Researcher: The target is the ubiquitin-specific protease ubp2 from Mucorales: MSDTIFIAVHVGAGYLSRTKESKYTSACKKACLSAMAILKKDGSSIQAVTEAIKQLENDPSTNAGYGSNLSLTGKVECDASLMTGKTGTFGAIGAASGLRNPIETPYQMITETEKGLLSLGRIPPMFLAGKGAADWAKARGIPTVEDDELVEPNAQKTYLKHIQMLVDEQDSQNADLGHDTVGAICIDSNGDIAAGVSSGGISLKSPGRVGEAAMYGSGCWAQNEIRNLPGVACSTTGTGEQIMRTMFTYKCVERLLKEDDIQAAVVDALNKDFLESPMLNIYDQKSVGTIALRSQKSHGKTRVEFWFGHVTEDMGIGYLSGTMKAPKAFVSRKVSSNDKVVSRGWLIP

The starting design is an 85-residue minibinder: GGEEARKRRLRRRYIALFDIQVRLYYAIRAKMERLGPGTPQYNDFELILPNLARNMARNIAYFADVSDDTAQRRRMERDMAAALQ

Modelled complex:
């Protein structure tokens, strides 16, 4: 029986226009293909997740890296994190400027943390913010750029449009200010799981705002199978403050670890742990989407379940396994205005 | 060729962005005058306006890097000076 290798990506949950659908699906397919090339050459899941997210960050149509939404002051500030299930090691940056590929710094942080304690027994960081994150990356040779080099031309046009809306005092209750995030989940040929997430954040955010993409337990999770517990990963997108206020990602992970039915676990997390949470009572609009995998070795074969779910109108998704001839990518859309949750998934062969 | 086509696209883009920024600058100043200090909206505009001004100046410099059109550069400079008065 062959080992299952698998990569899935998302390009956010929110409103994904039909006229741009082919851009979103092309970005997902490209990211999946690049990550799968690493996996087929016996590369690690954390390398594959990092590569997938780098491809998405470089795509101008996504809200991560190049193409990011702009803050109130017209600047790109990025949040990104990675987690490896093999060691449980996490690395993150928040509100960081001047990094060409924000996800590269969490990767380096994990690599260094896995080498042990620093001199004098100092604890390696899990999270670096702002200028400190950029300086740390630069000292390690990670590519840095001038702040304006990350400002994509259409992102600047969108920023000015949103500023005009603010001047006009338009009703912002249904304004599409962008909640998109990119992320990936992966299992490699060794059964090692990884997850990651990267985001430019919401449009017109206060300088220094950090969303779920940088926060432990909120943007992503990765945990290898151990004893009687399955392997799990999640990567989550939506309104960062809401995801953090509900602890959504980790609660979804807890359900995945305990409940036999993966669809019920994902749907209950979206309904009970998010939509019905009293922690969200102050919000008119509630926004979350997630991709998840669960793995379990049985009789020498690794079974992989892939599931997604979202409460938003749309979510952009791509995936590819080692046995598929081509990646699949699509924008999941609510069918009826009465639907609260969309969730689907597959057993990966 | 491809370098000249790239410069033409950049010139058009910098002009278009600059013109929008000037119009927004006037609109924001008028809005702030009506709001008065001490509101969240006024405070947000206080953060926006100086960076908008800096970006107007930056777009003039970027235009000058890809164009010999001194009449257009001078028009942009006059428009910025008028807005910043």
């Amino acid at each position: 029986m062959s080992d299952t290798i698998f990569i899935a990506v998302h390009v956010g949950a929110g409103y994904l226009s039909r006229t741009k659908e082919s851009k979103y699906t092309s970005a997902c397919k490209k990211a999946c293909l690049s990550a799968m090339a690493i996996l087929k050459k016996d590369g690690s899941s954390i390398q594959a997740v990092t590569e997938a997210i780098k491809q998405l960050e470089n795509d101008p149509s996504t809200n991560a890296g190049y193409g990011s939404n702009l803050s109130l002051t017209g600047k790109v500030e990025c949040d990104a994190s990675l987690m490896t299930g093999k060691t449980g090691t996490f690395g993150a940056i928040g509100a960081a400027s001047g990094l060409r590929n924000p996800i590269e710094t969490p990767y380096q942080m994990i690599t260094e943390t896995e080498k042990g304690l620093l001199s004098l027994g100092r604890i390696p960081p899990m999270f670096l913010a702002g200028k400190g994150a950029a300086d740390w990356a630069k000292a390690r040779g990670i590519p840095t750029v001038e702040d304006d080099e990350l400002v994509e031309p259409n992102a600047q046009k969108t920023y000015l449009k949103h500023i005009q809306m603010l001047v006009d005092e338009q009703d912002s209750q249904n304004a599409d200010l962008g909640h998109d995030t990119v992320g990936a989940i992966c299992i490699d040929s060794n059964g090692d799981i990884a997850a990651g997430v990267s985001s430019g954040g919401i449009s017109l955010k206060s300088p220094g705002r950090v969303g779920e993409a940088a926060m432990y337990g909120s943007g992503c999770w990765a945990q290898n199978e151990i004893r009687n517990l399955p392997g799990v990963a999640c990567s989550t997108t939506g309104t960062g403050e809401q995801i953090m206020r509900t602890m959504f990602t980790y609660k979804c992970v807890e359900r995945l670890l305990k409940e036999d039915d993966i669809q019920a676990a994902v749907v209950d997390a979206l309904n009970k742990d998010f939509l019905e949470s009293p922690m969200l009572n102050i919000y008119d609009q509630k926004s979350v989407g997630t991709i998840a995998l669960r793995s379990q070795k049985s009789h020498g074969k690794t079974r992989v379940e892939f599931w997604f779910g979202h409460v938003t109108e749309d979510m952009g998704i791509g995936y590819l396994s080692g046995t598929m001839k081509a990646p699949k990518a699509f924008v999941s859309r609510k069918v009826s205005s009465n639907d609260k949750v969309v969730s689907r998934g597959w057993l990966i062969p | 060729g491809g370098e000249e086509a790239r410069k033409r696209r950049l010139r058009r883009r910098y002009i278009a962005l600059f013109d929008i920024q000037v119009r927004l600058y006037y609109a924001i100043r008028a809005k702030m005058e009506r709001l008065g200090p001490g509101t969240p909206q006024y405070n947000d505009f206080e953060l926006i306006l100086p960076n908008l001004a800096r970006n107007m100046a930056r777009n003039i410099a970027y235009f000058a890097d890809v164009s010999d059109d001194t009449a257009q550069r001078r028009r942009m400079e006059r428009d910025m000076a008028a807005a910043l008065q």

Where do they meet?

Modeller: Two binder helices lie against a target helix bearing the hydrophobic Leu160, Ile163, Leu166 and Val167. The binder's second helix also reaches the target loop from Leu72 to Lys75, and the target's acidic Asp148 and Glu169 flank the site. All structures here are predicted, and the binding outcomes are computed from them, not measured.

Researcher: With that design as the parent sequence, what do A27G and L52N do?

Modeller: Predicted binding is about the same, so the parent sequence stays. In the binder's first helix, position 27 only grazes target Val167 as either alanine or glycine. In the second, Asn52 gives up leucine's faint contact with target Leu160. Neither original residue seems to contribute much here.

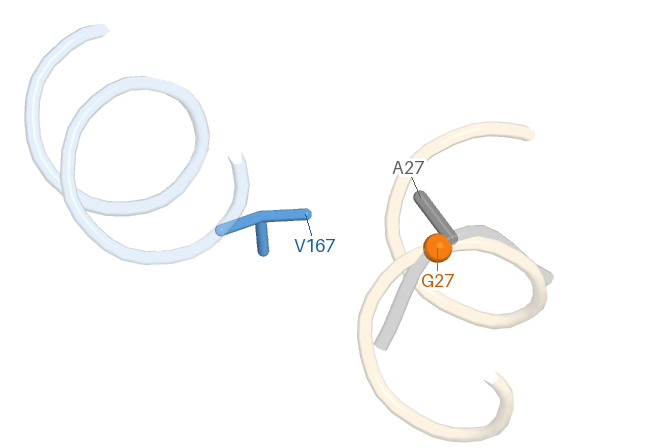
A27G beside target Val167, with the old side chain in gray, the new residue in orange and the target in blue. Each close-up shows one of several predicted models, with close polar atoms joined by dashes; only those that persist from model to model count as bonds in the text.

Researcher: What about L24K with A27I?

Modeller: The modelled interface deteriorates. Binder Leu24 rests against target Leu160, Ile163 and Gln164, whereas lysine keeps Leu160 and hydrogen-bonds to Gln164 but loses Ile163. Binder Ile27 makes only glancing contact. A charge on this hydrophobic patch is the likely cost, though the mutations are not separated.

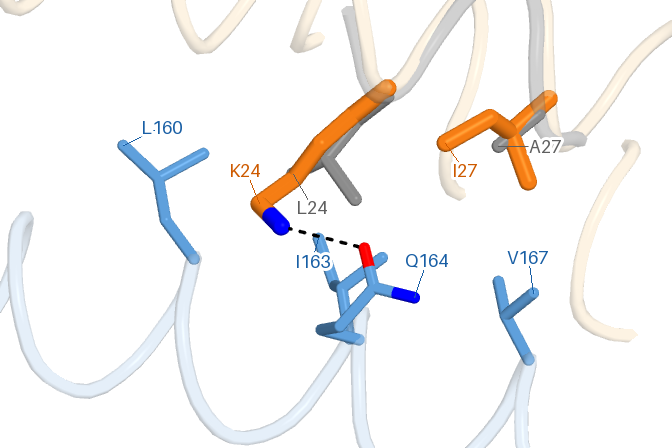
L24K and A27I with target Leu160, Ile163, Gln164 and Val167.

Researcher: And F45M with Y62N?

Modeller: Predicted binding is essentially unchanged. Binder Met45 keeps phenylalanine's contact with target Leu166 but not Val167, and Asn62 loses tyrosine's hydrogen bond to target Asp148. New contacts, including a hydrogen bond from binder Arg23 to target Gln164, may compensate.

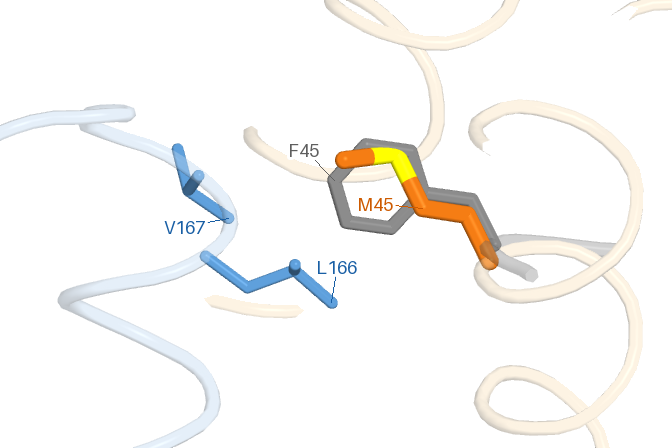
F45M beside target Leu166 and Val167.

Researcher: How does the mutant with K31F and L52F fare?

Modeller: It is expected to be a far weaker binder. In the parent sequence, Lys31 forms a salt bridge with target Glu169 and a hydrogen bond to the backbone of Val167. Phenylalanine can do neither, but the mutant cannot be placed reliably on the target, so the cause is uncertain.

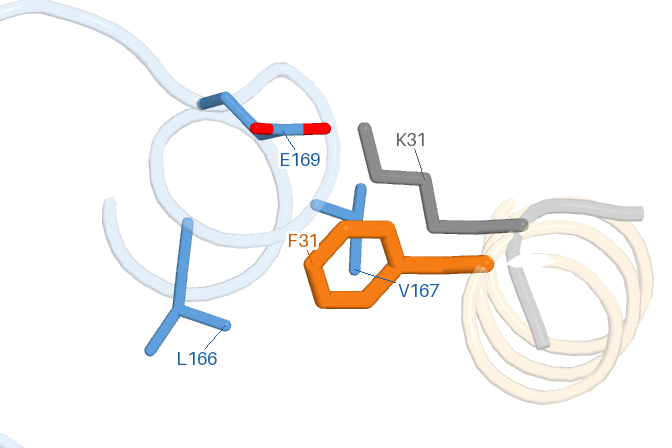
K31F with target Leu166, Val167 and Glu169.

Researcher: What happens with Q41L and N51G?

Modeller: The modelled interface improves, and this mutant becomes the parent sequence. In the binder's second helix, Gln41 has no lasting contact, while leucine lies against target Leu166 and Glu169. Gly51 gives up most of asparagine's contact with target Thr73, whose backbone now hydrogen-bonds to binder Arg54. Added hydrophobic packing, more room beside the loop, or both could be responsible.

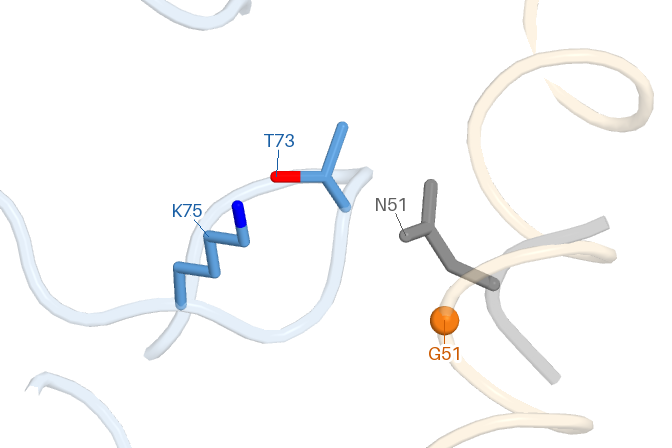
N51G near target Thr73 and Lys75.

Researcher: What do R13V and K31M do on that background?

Modeller: Predicted binding holds level, and neither is kept. Binder Val13 scarcely reaches target Pro153, which arginine packs against. Met31 trades lysine's polar bonds for packing against target Val167 and Glu169, suggesting that the salt bridge is replaceable.

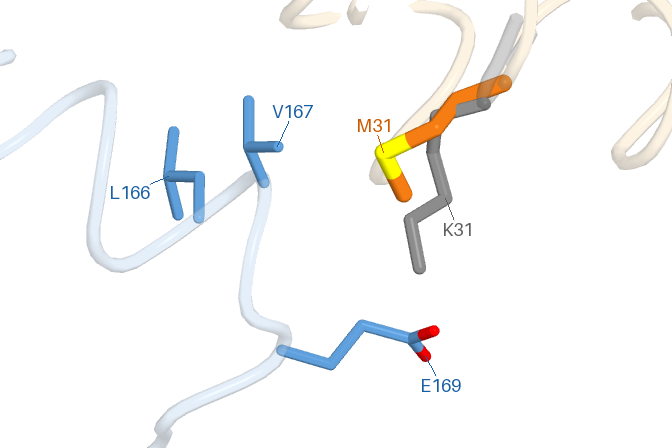
K31M with target Leu166, Val167 and Glu169.

Researcher: And A27I together with K31F?

Modeller: This is a much poorer predicted binder, and it shifts on the target. Binder Phe31 touches target Val167 but lacks lysine's salt bridge and hydrogen bond, while Ile27, like alanine, only skims the target helix. Both mutants containing K31F fare badly, which suggests, without isolating it, that a rigid ring fits poorly here.

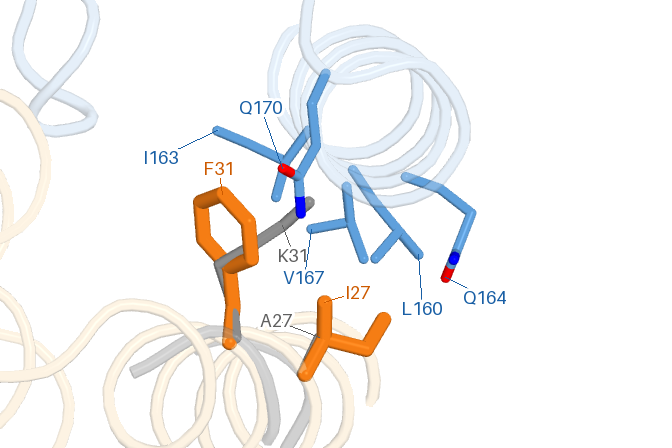
K31F and A27I near target Leu160, Ile163, Gln164 and Val167, with the old binder laid onto the new pose.

Researcher: What does D44E do alone?

Modeller: Predicted binding is weaker. Either acidic side chain sits against target Leu72, and the binder even gains hydrogen bonds to target Gln156 elsewhere. The contacts do not explain the decline.

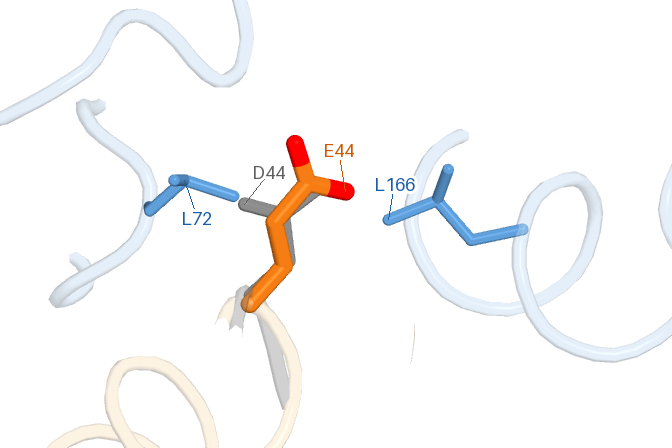
D44E with target Leu72 and Leu166.

Researcher: And Q21S?

Modeller: Predicted binding is far stronger, making this the new parent sequence. Gln21, in the binder's first helix, presses against target Leu160, while serine hardly reaches it. Other binder residues gain contacts: Leu17 with target Leu160, Ile28 with target Val167, and Arg13 through a hydrogen bond to target Asn154. A smaller side chain plausibly lets the whole helix seat better.

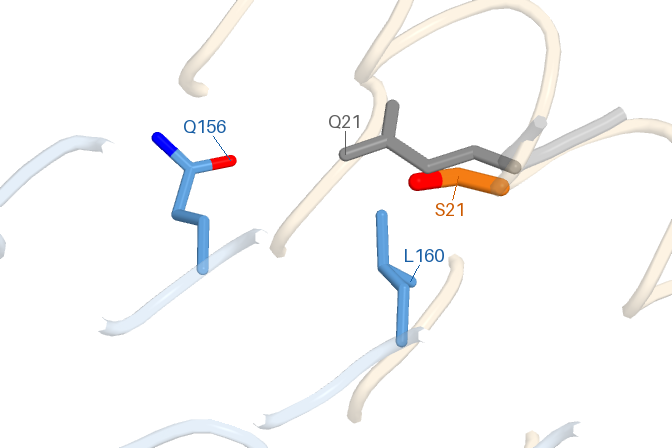
Q21S beside target Gln156 and Leu160.

Researcher: How about K31Y with G51S?

Modeller: The modelled interface deteriorates sharply. Binder Tyr31 hydrogen-bonds to target Glu169 but loses lysine's salt bridge and backbone bond. Ser51 hydrogen-bonds to target Thr73 and Tyr159, which glycine only brushes. Yet binder Arg13 and Leu17 lose contacts, so extra bulk at either mutated position may unseat the first helix despite the new bonds.

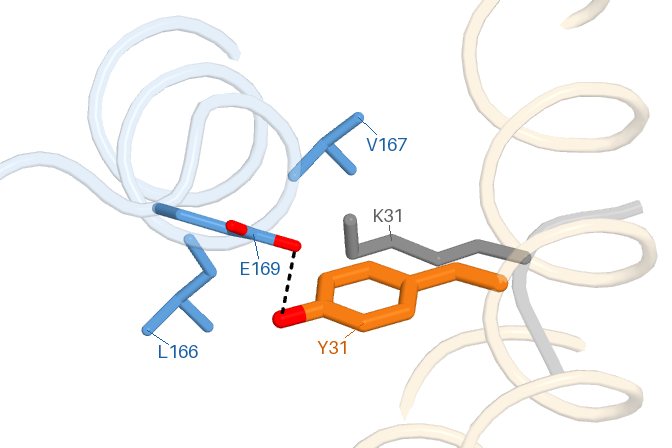
K31Y with target Leu166, Val167 and Glu169.

Researcher: What comes of S21I and D44Y?

Modeller: The mutant is expected to be a much weaker binder. Its Ile21 packs against target Leu160 more than serine does, but Arg13 loses its bond to target Asn154. Tyr44 retains little of aspartate's contact with target Leu72. Both side chains grow, and either could be at fault.

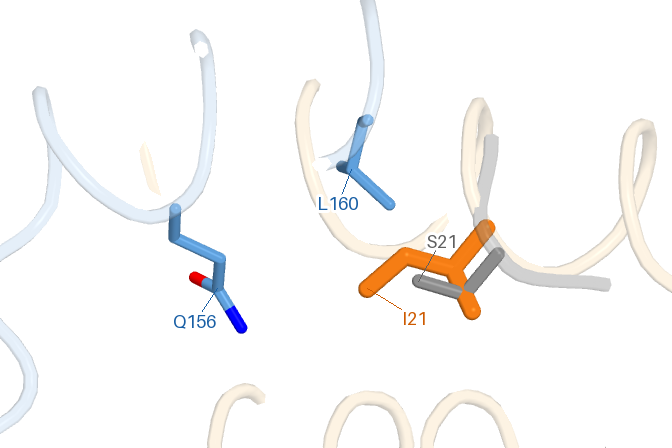
S21I beside target Gln156 and Leu160.

Researcher: And A27I with Y62R?

Modeller: There is no appreciable change in predicted binding, so the parent sequence stands. Binder Ile27 meets target Val167 more fully than alanine does, though Lys31 loses its bond to that residue's backbone. Arg62 loses tyrosine's packing against target Asp148, keeps the backbone hydrogen bond there, and adds another to target Val151. Gains and losses may cancel.

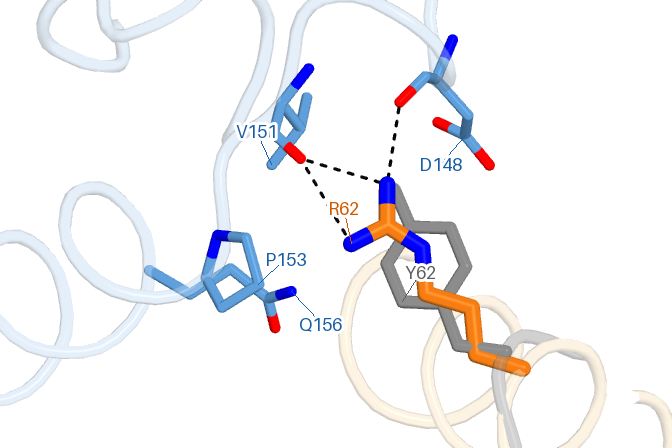
Y62R with target Asp148, Val151, Pro153 and Gln156.

Researcher: What does S21M do by itself?

Modeller: It gives a poorer predicted binder. Methionine restores packing against target Leu160, but binder Leu17 loses target Gln156 and Leu160, and binder Arg13 loses its bond to target Asn154. Alongside glutamine and isoleucine, this suggests that a larger residue at 21 props the helices apart, whatever its polarity.

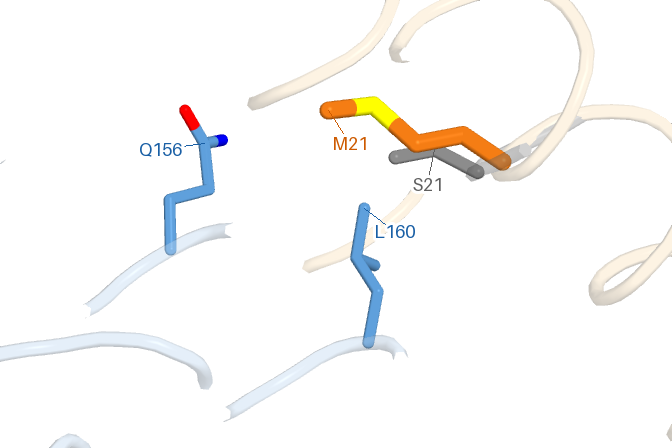
S21M beside target Gln156 and Leu160.

Researcher: How do I20T and I28V fare?

Modeller: Predicted binding is stronger, and both mutations join the parent sequence. In the binder's first helix, Thr20 keeps isoleucine's contact with target Leu160, while Val28 only brushes target Ile163 and Val167, loosening the packing against the latter. Trimming this face may ease the fit, but the contacts offer no clear explanation.

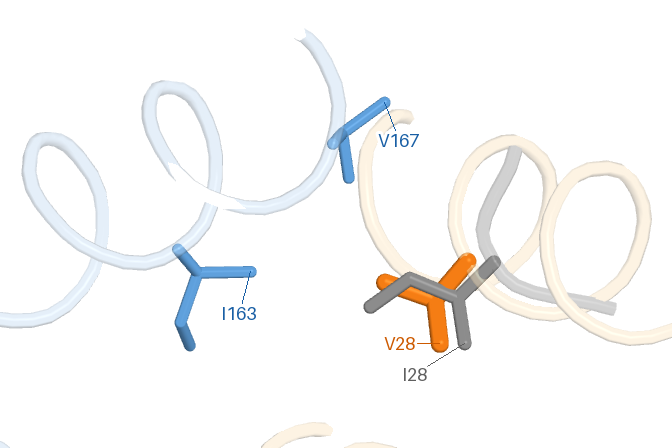
I28V near target Ile163 and Val167.

Researcher: What about L17E with R58K?

Modeller: The modelled interface deteriorates. Binder Leu17 nestles against target Pro153, Gln156 and Lys157, which glutamate scarcely contacts. In the binder's second helix, Arg58 forms a salt bridge with target Asp148, lies against Val151 and hydrogen-bonds to the backbone of Gly74. Lysine retains only packing against Asp148.

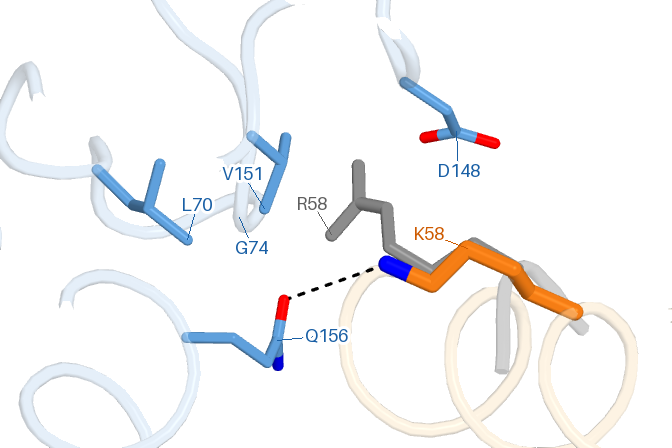
R58K with target Leu70, Gly74, Asp148, Val151 and Gln156.

Researcher: And R58K alone?

Modeller: Predicted binding is again weaker than for the parent sequence. Lysine keeps the charge but loses the same salt bridge, backbone bond and contact with target Val151. Arginine's broad guanidinium group probably spans target Asp148 and Gly74 in a way lysine's amine cannot.

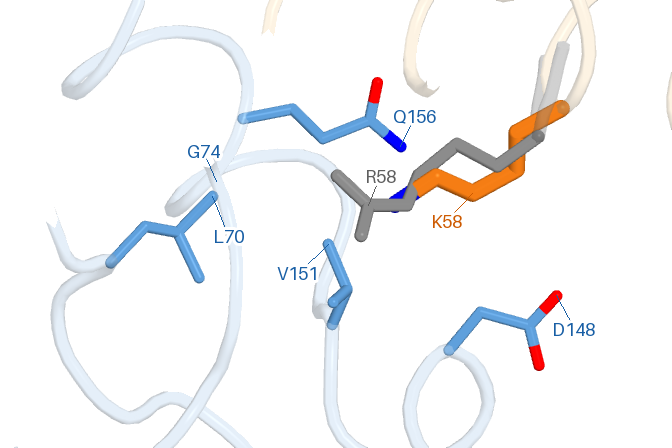
R58K near target Gly74, Asp148 and Val151.

Researcher: Which design ranks highest overall?

Modeller: The one carrying I20T, Q21S, I28V, Q41L and N51G has a confidently modelled interface and is expected to be a far stronger binder than the start. Its sequence is: GGEEARKRRLRRRYIALFDTSVRLYYAVRAKMERLGPGTPLYNDFELILPGLARNMARNIAYFADVSDDTAQRRRMERDMAAALQ

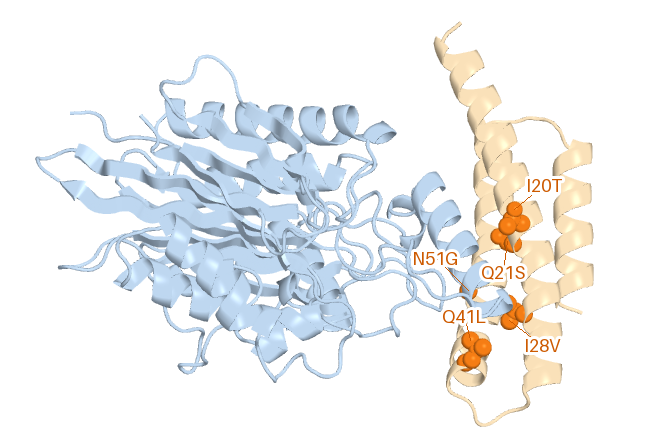
The final complex, with the target pale blue, the binder pale orange and side chains that differ from the start as orange spheres.

Researcher: What does this target want from a binder?

Modeller: The predictions favor a hydrophobic center, with binder Leu24, Leu41, Phe45 and Ile48 covering target Leu160, Ile163, Leu166 and Val167, and binder Leu17 extending the packing toward target Pro153. At the edges, they favor arginine at binder position 58, facing target Asp148, and a flexible lysine or methionine at 31, facing target Glu169.

They also favor small binder residues, most clearly serine at 21, and aspartate over glutamate at 44. Thr20, Val28, Leu41 and Gly51 have support only from paired mutations. Avoid bulk at 21 and lysine at 58 and, less certainly, aromatic rings at 31, lysine at 24 and glutamate at 17.